# Editing a minibinder against an Enterobacterales tail fiber assembly protein

The target is a tail fiber assembly protein from Enterobacterales.

Target sequence: MFLSKYVAYLTDGYAVNSGFLYVDGKFIVPPQPERPHDELVADAEQQKQALIDTAMASISVIQLKLNAGRKLTDDEKTRLNAVLDYIDAVTAVDADAAPDINWPVVPEV

Starting binder sequence: SSEFIKIIKLLRKLKKNAKSAKEVKILIKITIEILRDIKDYGNKDFKPYYIKLKKLLAMLLFKYKKLKNQ

All structures and all effects of edits are inferred from computed predictions, not measured.

## I32->M + R36->E + A58->S

The mutant I32->M + R36->E + A58->S ranks far below its parent, the starting design. On the parent's second helix, I32 packs against target K77 and L80, and R36 hydrogen-bonds to target T78 and the D74 backbone. On the third helix, A58 rests on target L66. The mutant cannot be placed reliably on the target, so its contacts offer no explanation.

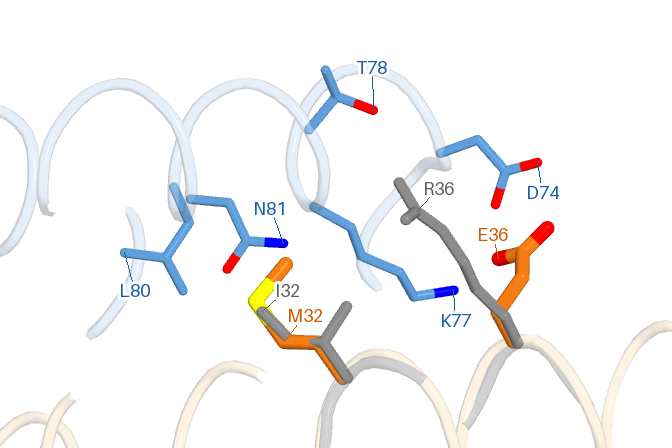
I32->M and R36->E are overlaid on the parent's pose near target D74, K77, T78 and L80, with old side chains gray, new ones orange and target residues blue. Each close-up shows one of several predicted models, with close polar atoms joined by dashes; a bond that most other predictions lack is treated as absent in the text.

## K29->Q + I32->M + K68->M

Predicted binding is greatly reduced by K29->Q + I32->M + K68->M. Parent K29 forms a salt bridge with target D85, while K68, on helix 3, lies against target M56 and I87. The mutant's pose is uncertain. Both mutants so far replace the branched I32 with flexible methionine, which makes that edit a suspect.

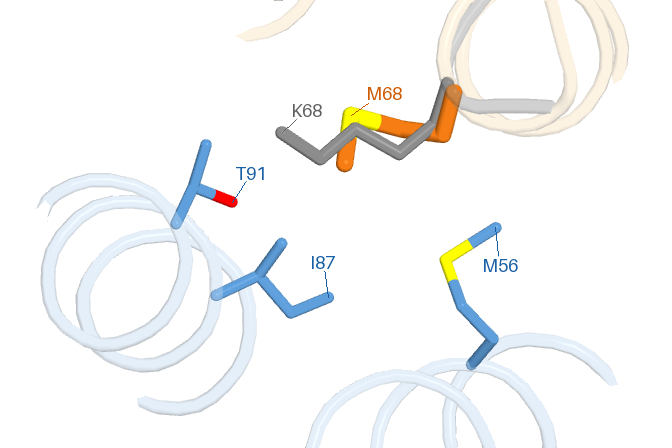
K68->M is laid onto the parent's pose beside target M56, I87 and T91.

## K29->Q + L35->D + K68->M

Predicted binding is improved by K29->Q + L35->D + K68->M, and this mutant becomes the parent. Binder L35, on helix 2, only grazes target K77, whereas D35 forms a salt bridge with it. Q29 holds target D85 by a hydrogen bond instead of a salt bridge. M68 gives up a hydrogen bond to target T91 but stays on M56 and I87, nonpolar partners suited to methionine. Comparison with the previous mutant points to adding D35, keeping I32, or both.

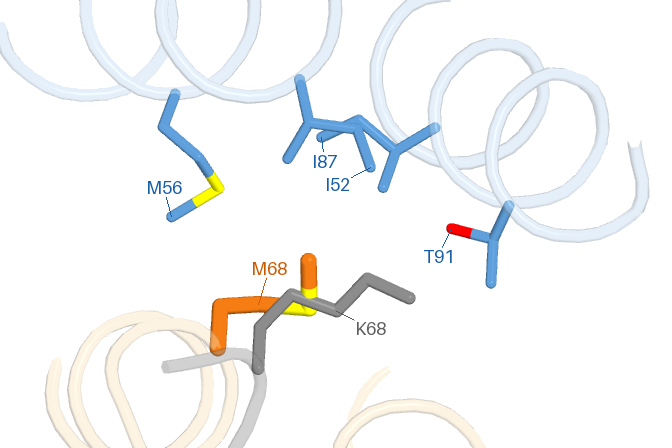
K68->M is shown among target I52, M56, I87 and T91.

## R36->E + K54->W

The pair R36->E + K54->W ranks higher and is carried forward. On helix 3, K54 touches target L66 and hydrogen-bonds to the G69 backbone; W54 instead lies against target loop residues R70 and K71, whose long side chains can cradle a ring. E36 loses arginine's bonds to target D74 and T78 but remains against K77, now with a complementary charge. Either edit could supply the gain.

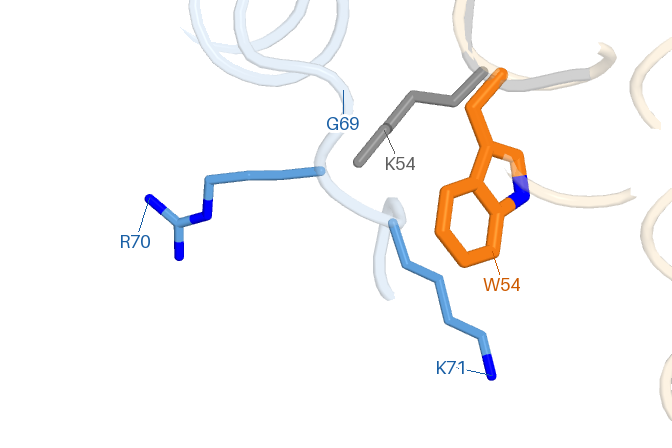
K54->W appears beside target G69, R70 and K71, with the old binder laid onto the new pose.

## L57->D

L57->D is predicted to weaken binding greatly. Both side chains reach from helix 3 to target L66, but aspartate presses a charge against a hydrocarbon surface. The cost of stripping water from that charge probably explains the loss, which a new salt bridge from binder K22 to target D88 does not offset.

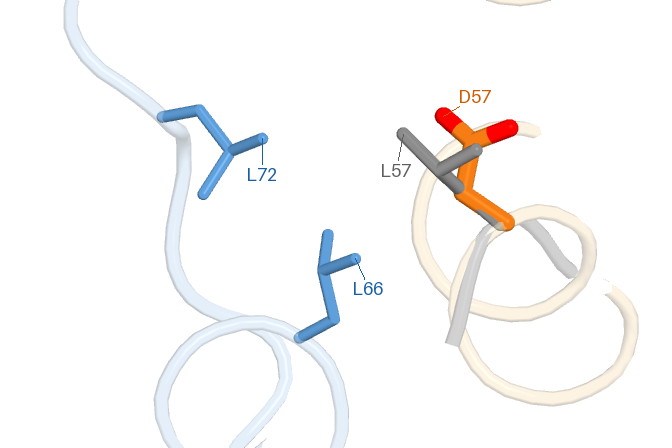
L57->D is shown with target L66 and L72.

## L57->M + A58->S + F62->S

Superior by the score, L57->M + A58->S + F62->S becomes the next parent. M57 preserves nonpolar contact with target L66. S58 keeps alanine's contacts with target Q63 and L66 and adds N67. Where F62 bonds to target Q63 through its backbone, S62 also hydrogen-bonds to it and has a hydroxyl to offer. Small polar residues plausibly suit these target amides, although the three contributions cannot be separated.

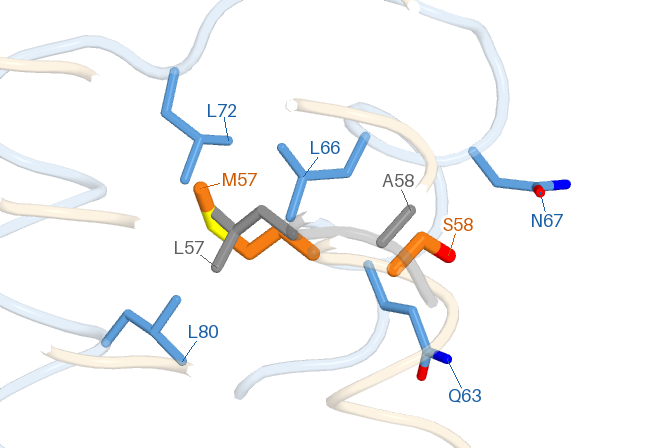
A58->S and L57->M face target Q63, L66, N67, L72 and L80.

## K55->H + M57->N + Y64->I

K55->H + M57->N + Y64->I ranks much lower. Parent K55 only skims the target, but M57 covers target L66 and Y64 covers target L84 and I87. No dependable pose emerges; a polar residue at 57 and a smaller one at 64 may each undermine nonpolar packing.

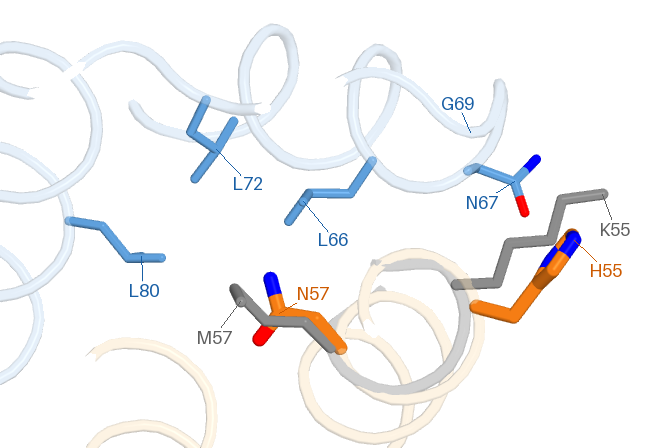
K55->H and M57->N are overlaid on the parent's pose near target L66, N67 and G69.

## Y64->V

On its own, Y64->V is predicted to be very harmful. Valine is probably too short to replace the ring across target L84 and I87, and its branching is less favorable in a helix. The mutant's contacts are uncertain, but the loss belongs to this one edit.

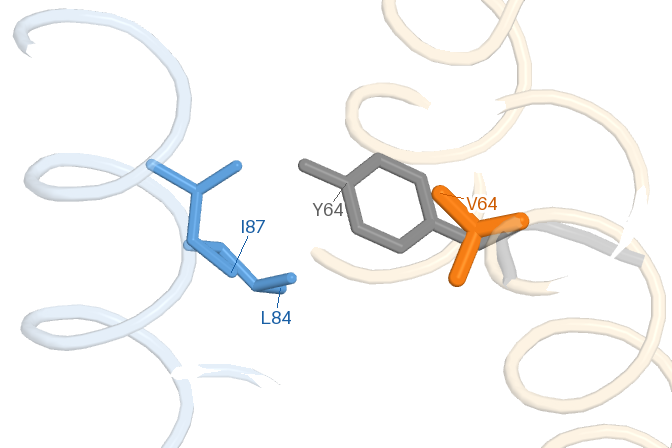
Y64->V is set on the parent's pose against target L84 and I87.

## I32->H + E36->Y + K65->Y

With I32->H + E36->Y + K65->Y, predicted binding falls sharply. Parent I32 and E36 both touch target K77, I32 also meets target L80, and K65, on helix 3, contacts target M56 and Q63. Added polarity at 32 or lost charge at 36 could be responsible, but there is no trustworthy pose to check.

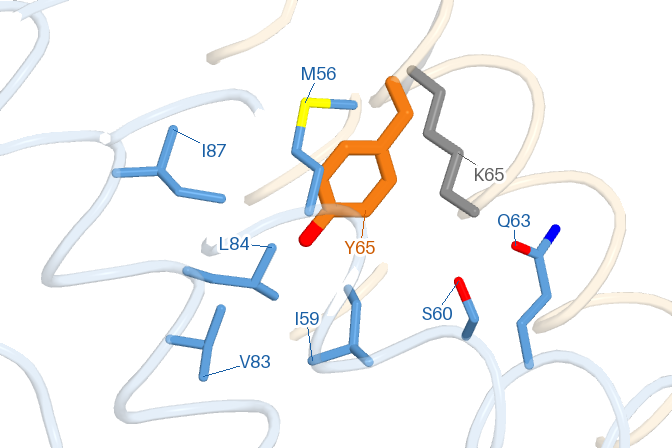
K65->Y is overlaid on the parent's pose near target M56, I59, S60 and Q63.

## K25->E + S58->N + L61->N

The mutant K25->E + S58->N + L61->N is far inferior by the score. Parent K25, on helix 2, forms salt bridges with target D85 and D88, which would be expected to repel glutamate. The two asparagines may also disturb the fit of binder S58 and L61 around target Q63. The new contacts remain unresolved.

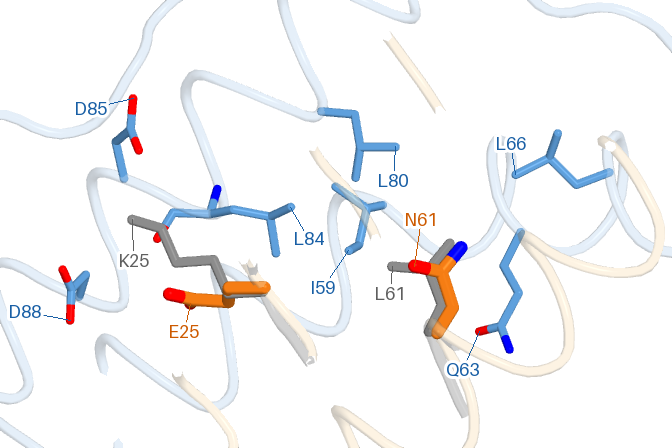
K25->E and L61->N are laid onto the parent's pose with target Q63, L80, D85 and D88.

## K25->W + L61->M + M68->W

A large drop in rank follows K25->W + L61->M + M68->W. Tryptophan cannot reproduce the salt bridges of binder K25, and it may crowd the site where M68 meets target I52, M56 and I87. Without a reliable pose, the milder replacement of binder L61 beside target Q63 cannot be judged.

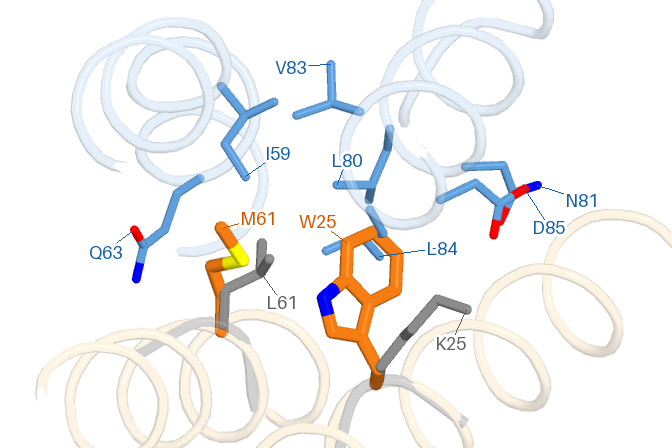
K25->W and L61->M are placed on the parent's pose near target I59, Q63, L84 and D85.

## K25->G + Q29->Y + W54->M

K25->G + Q29->Y + W54->M greatly reduces predicted binding. The edits remove the charge facing target D85 and D88, the amide bonded to target N81 and D85, and the ring covering target L66, G69, R70 and K71. Glycine may also loosen helix 2. The pose is uncertain, and any of these losses could matter.

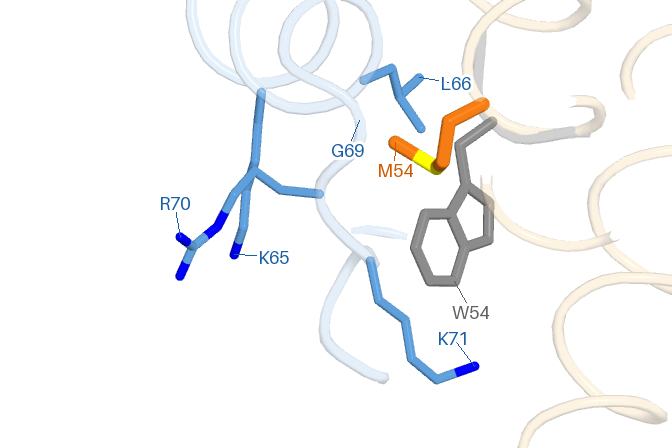
W54->M is overlaid on the parent's pose beside target L66, G69, R70 and K71.

## K25->L + M68->Q

Together, K25->L + M68->Q are predicted to be strongly harmful. Leucine might still touch target L84 but cannot pair with the neighboring aspartates, and glutamine brings a polar group to target I52, M56 and I87. Both mismatches are inferred from the parent, since the mutant has no clear placement.

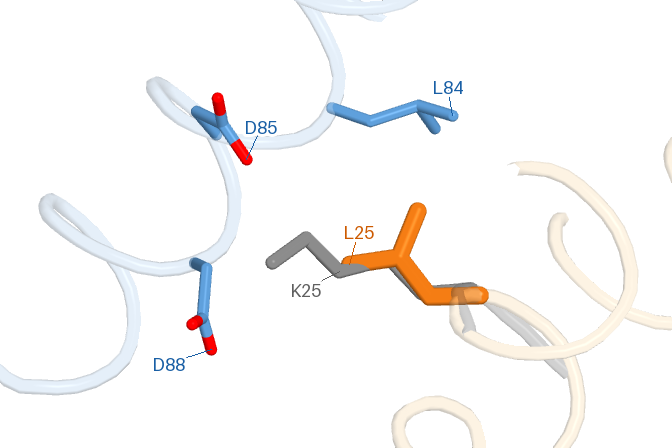
K25->L is set on the parent's pose by target L84, D85 and D88.

## D35->N + E36->L + Y64->V

D35->N + E36->L + Y64->V ranks far below the parent. There, D35 forms salt bridges with target K71 and K77, and E36 leans on K77. Neutralizing both may hurt, but the new pose is unreliable, and Y64->V already causes a large loss alone. This mutant therefore says little about the acids.

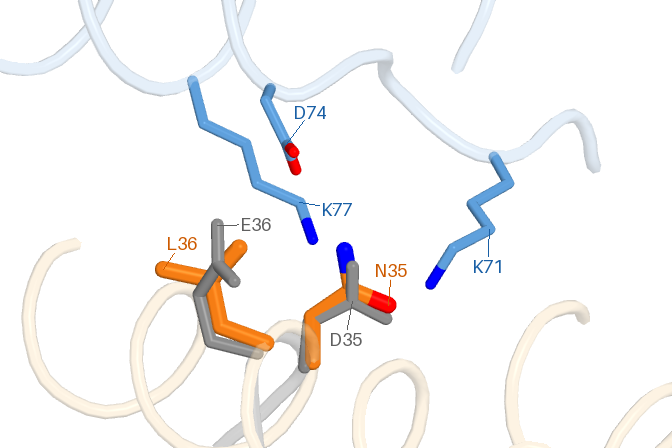
D35->N and E36->L are laid onto the parent's pose near target K71, D74 and K77.

## K25->R

K25->R is predicted to strengthen binding, and the mutant becomes the parent. Arginine retains lysine's salt bridges to target D85 and D88 and its contact with L84; its broad charged group may span the two acids more comfortably. The pose also shifts: binder L61 reaches target L80 and S58 bonds to the target Q63 backbone, while binder K22 and I28 draw away from target D88 and L84. Some of the gain may come from this rearrangement.

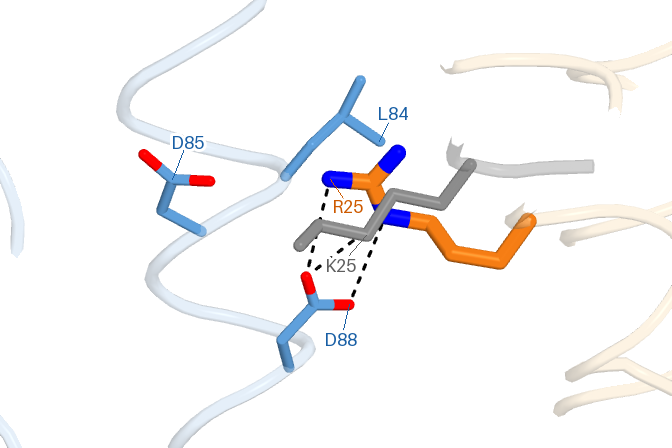
K25->R is shown with target L84, D85 and D88.

## R25->P + W54->Y + M68->W

Predicted binding is much reduced for R25->P + W54->Y + M68->W. Proline removes the charge paired with target D85 and D88 and may distort helix 2. Tyrosine offers the target loop a smaller ring, while W68 adds bulk where methionine meets target I52. No reliable pose distinguishes these possible causes.

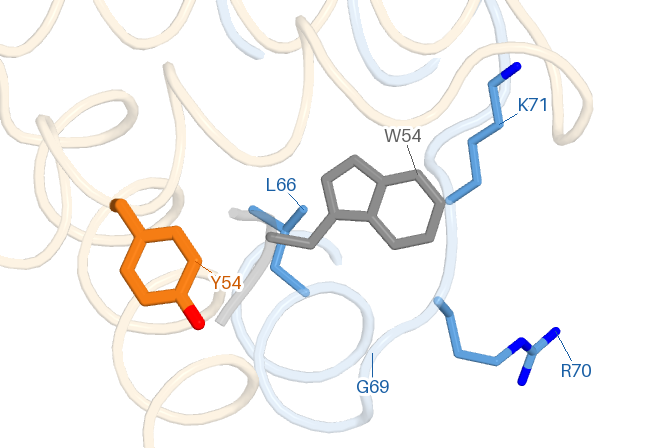
W54->Y is overlaid on the parent's pose against target L66, G69, R70 and K71.

## I28->K + S62->M + M68->Q

By the score, I28->K + S62->M + M68->Q is greatly inferior. Parent I28 only brushes target L84, though it may support the binder's own fold. M62 lacks serine's hydroxyl for target Q63, and Q68 is more polar than the methionine beside target I52. These remain possibilities, as the mutant's pose is unresolved.

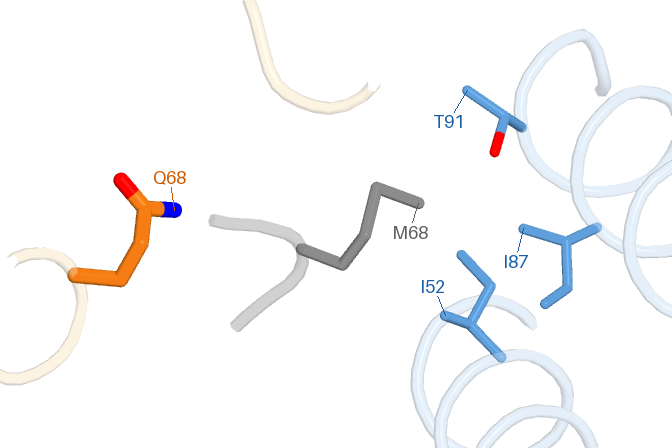
M68->Q is placed on the parent's pose among target I52, I87 and T91.

## E36->R + S62->K + K65->Y

The mutant E36->R + S62->K + K65->Y ranks much lower. Parent E36 now forms a salt bridge with target K77, whereas R36 finds no steady partner. K62 loses serine's hydrogen bond to target Q63. Y65 keeps lysine's contact with target M56 and adds a hydrogen bond to D53, but the pose shifts and binder L61, Y64 and M68 each lose a contact. The losses apparently outweigh the new bond.

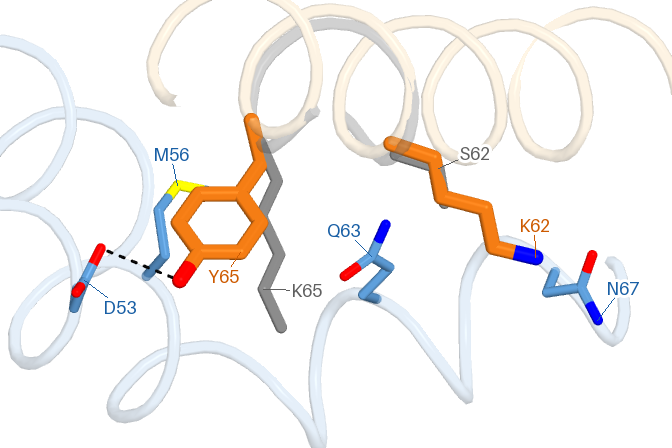
K65->Y and S62->K appear with target D53, M56, Q63 and N67.

## R25->K + D35->L + W54->K

Restoring three starting residues, R25->K + D35->L + W54->K is predicted to weaken binding greatly. In a shifted pose, K25 still pairs with target D85 and D88, but L35 loses the salt bridge to target K77. K54 hydrogen-bonds to the backbone of target G69 and R70 in place of tryptophan's broad packing. The result agrees with the earlier gains without dividing the credit among them.

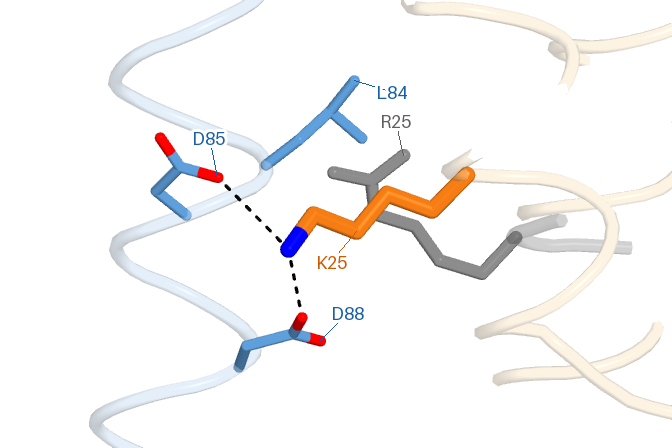
R25->K is shown beside target L84, D85 and D88.

## The final design and what the target favors

The best design is the mutant produced by K25->R, which ranks far above the start. In all, it carries K25->R + K29->Q + L35->D + R36->E + K54->W + L57->M + A58->S + F62->S + K68->M.

Final binder sequence: SSEFIKIIKLLRKLKKNAKSAKEVRILIQITIEIDEDIKDYGNKDFKPYYIKLWKLMSMLLSKYKKLMNQ

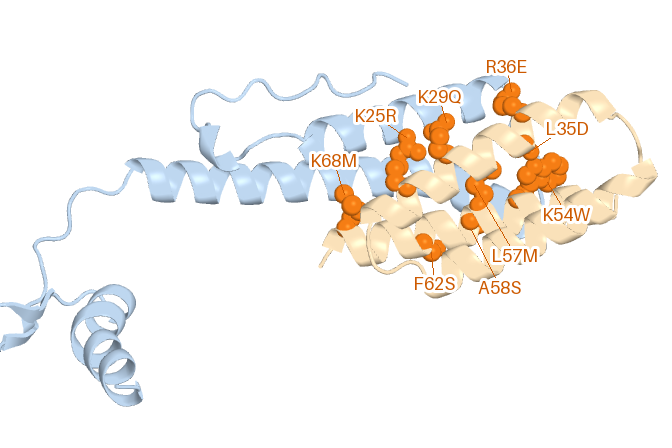
The final complex shows the target in pale blue and the binder in pale orange, with side chains that differ from the start as orange spheres.

On binder helix 2, the predictions favor complementary charges. Position 25 does best with a positive side chain facing target D85 and D88, and arginine outranks lysine in a direct comparison. Acids at 35 and 36 pair with target K77, although their support comes from combined edits.

On binder helix 3, they favor large or nonpolar side chains for packing: W54 on the target loop from G69 to K71, methionine or leucine at 57 on target L66, L61 on target Q63 and L80, Y64 on target M56, L84 and I87, and M68 on target I52. Small serines at 58 and 62 fit around target Q63 and N67.

The clearest things to avoid, each tested alone, are aspartate at binder position 57 and valine at 64. Combined edits also caution against removing the positive charge at 25, replacing I32 or W54, and putting tryptophan or glutamine at 68.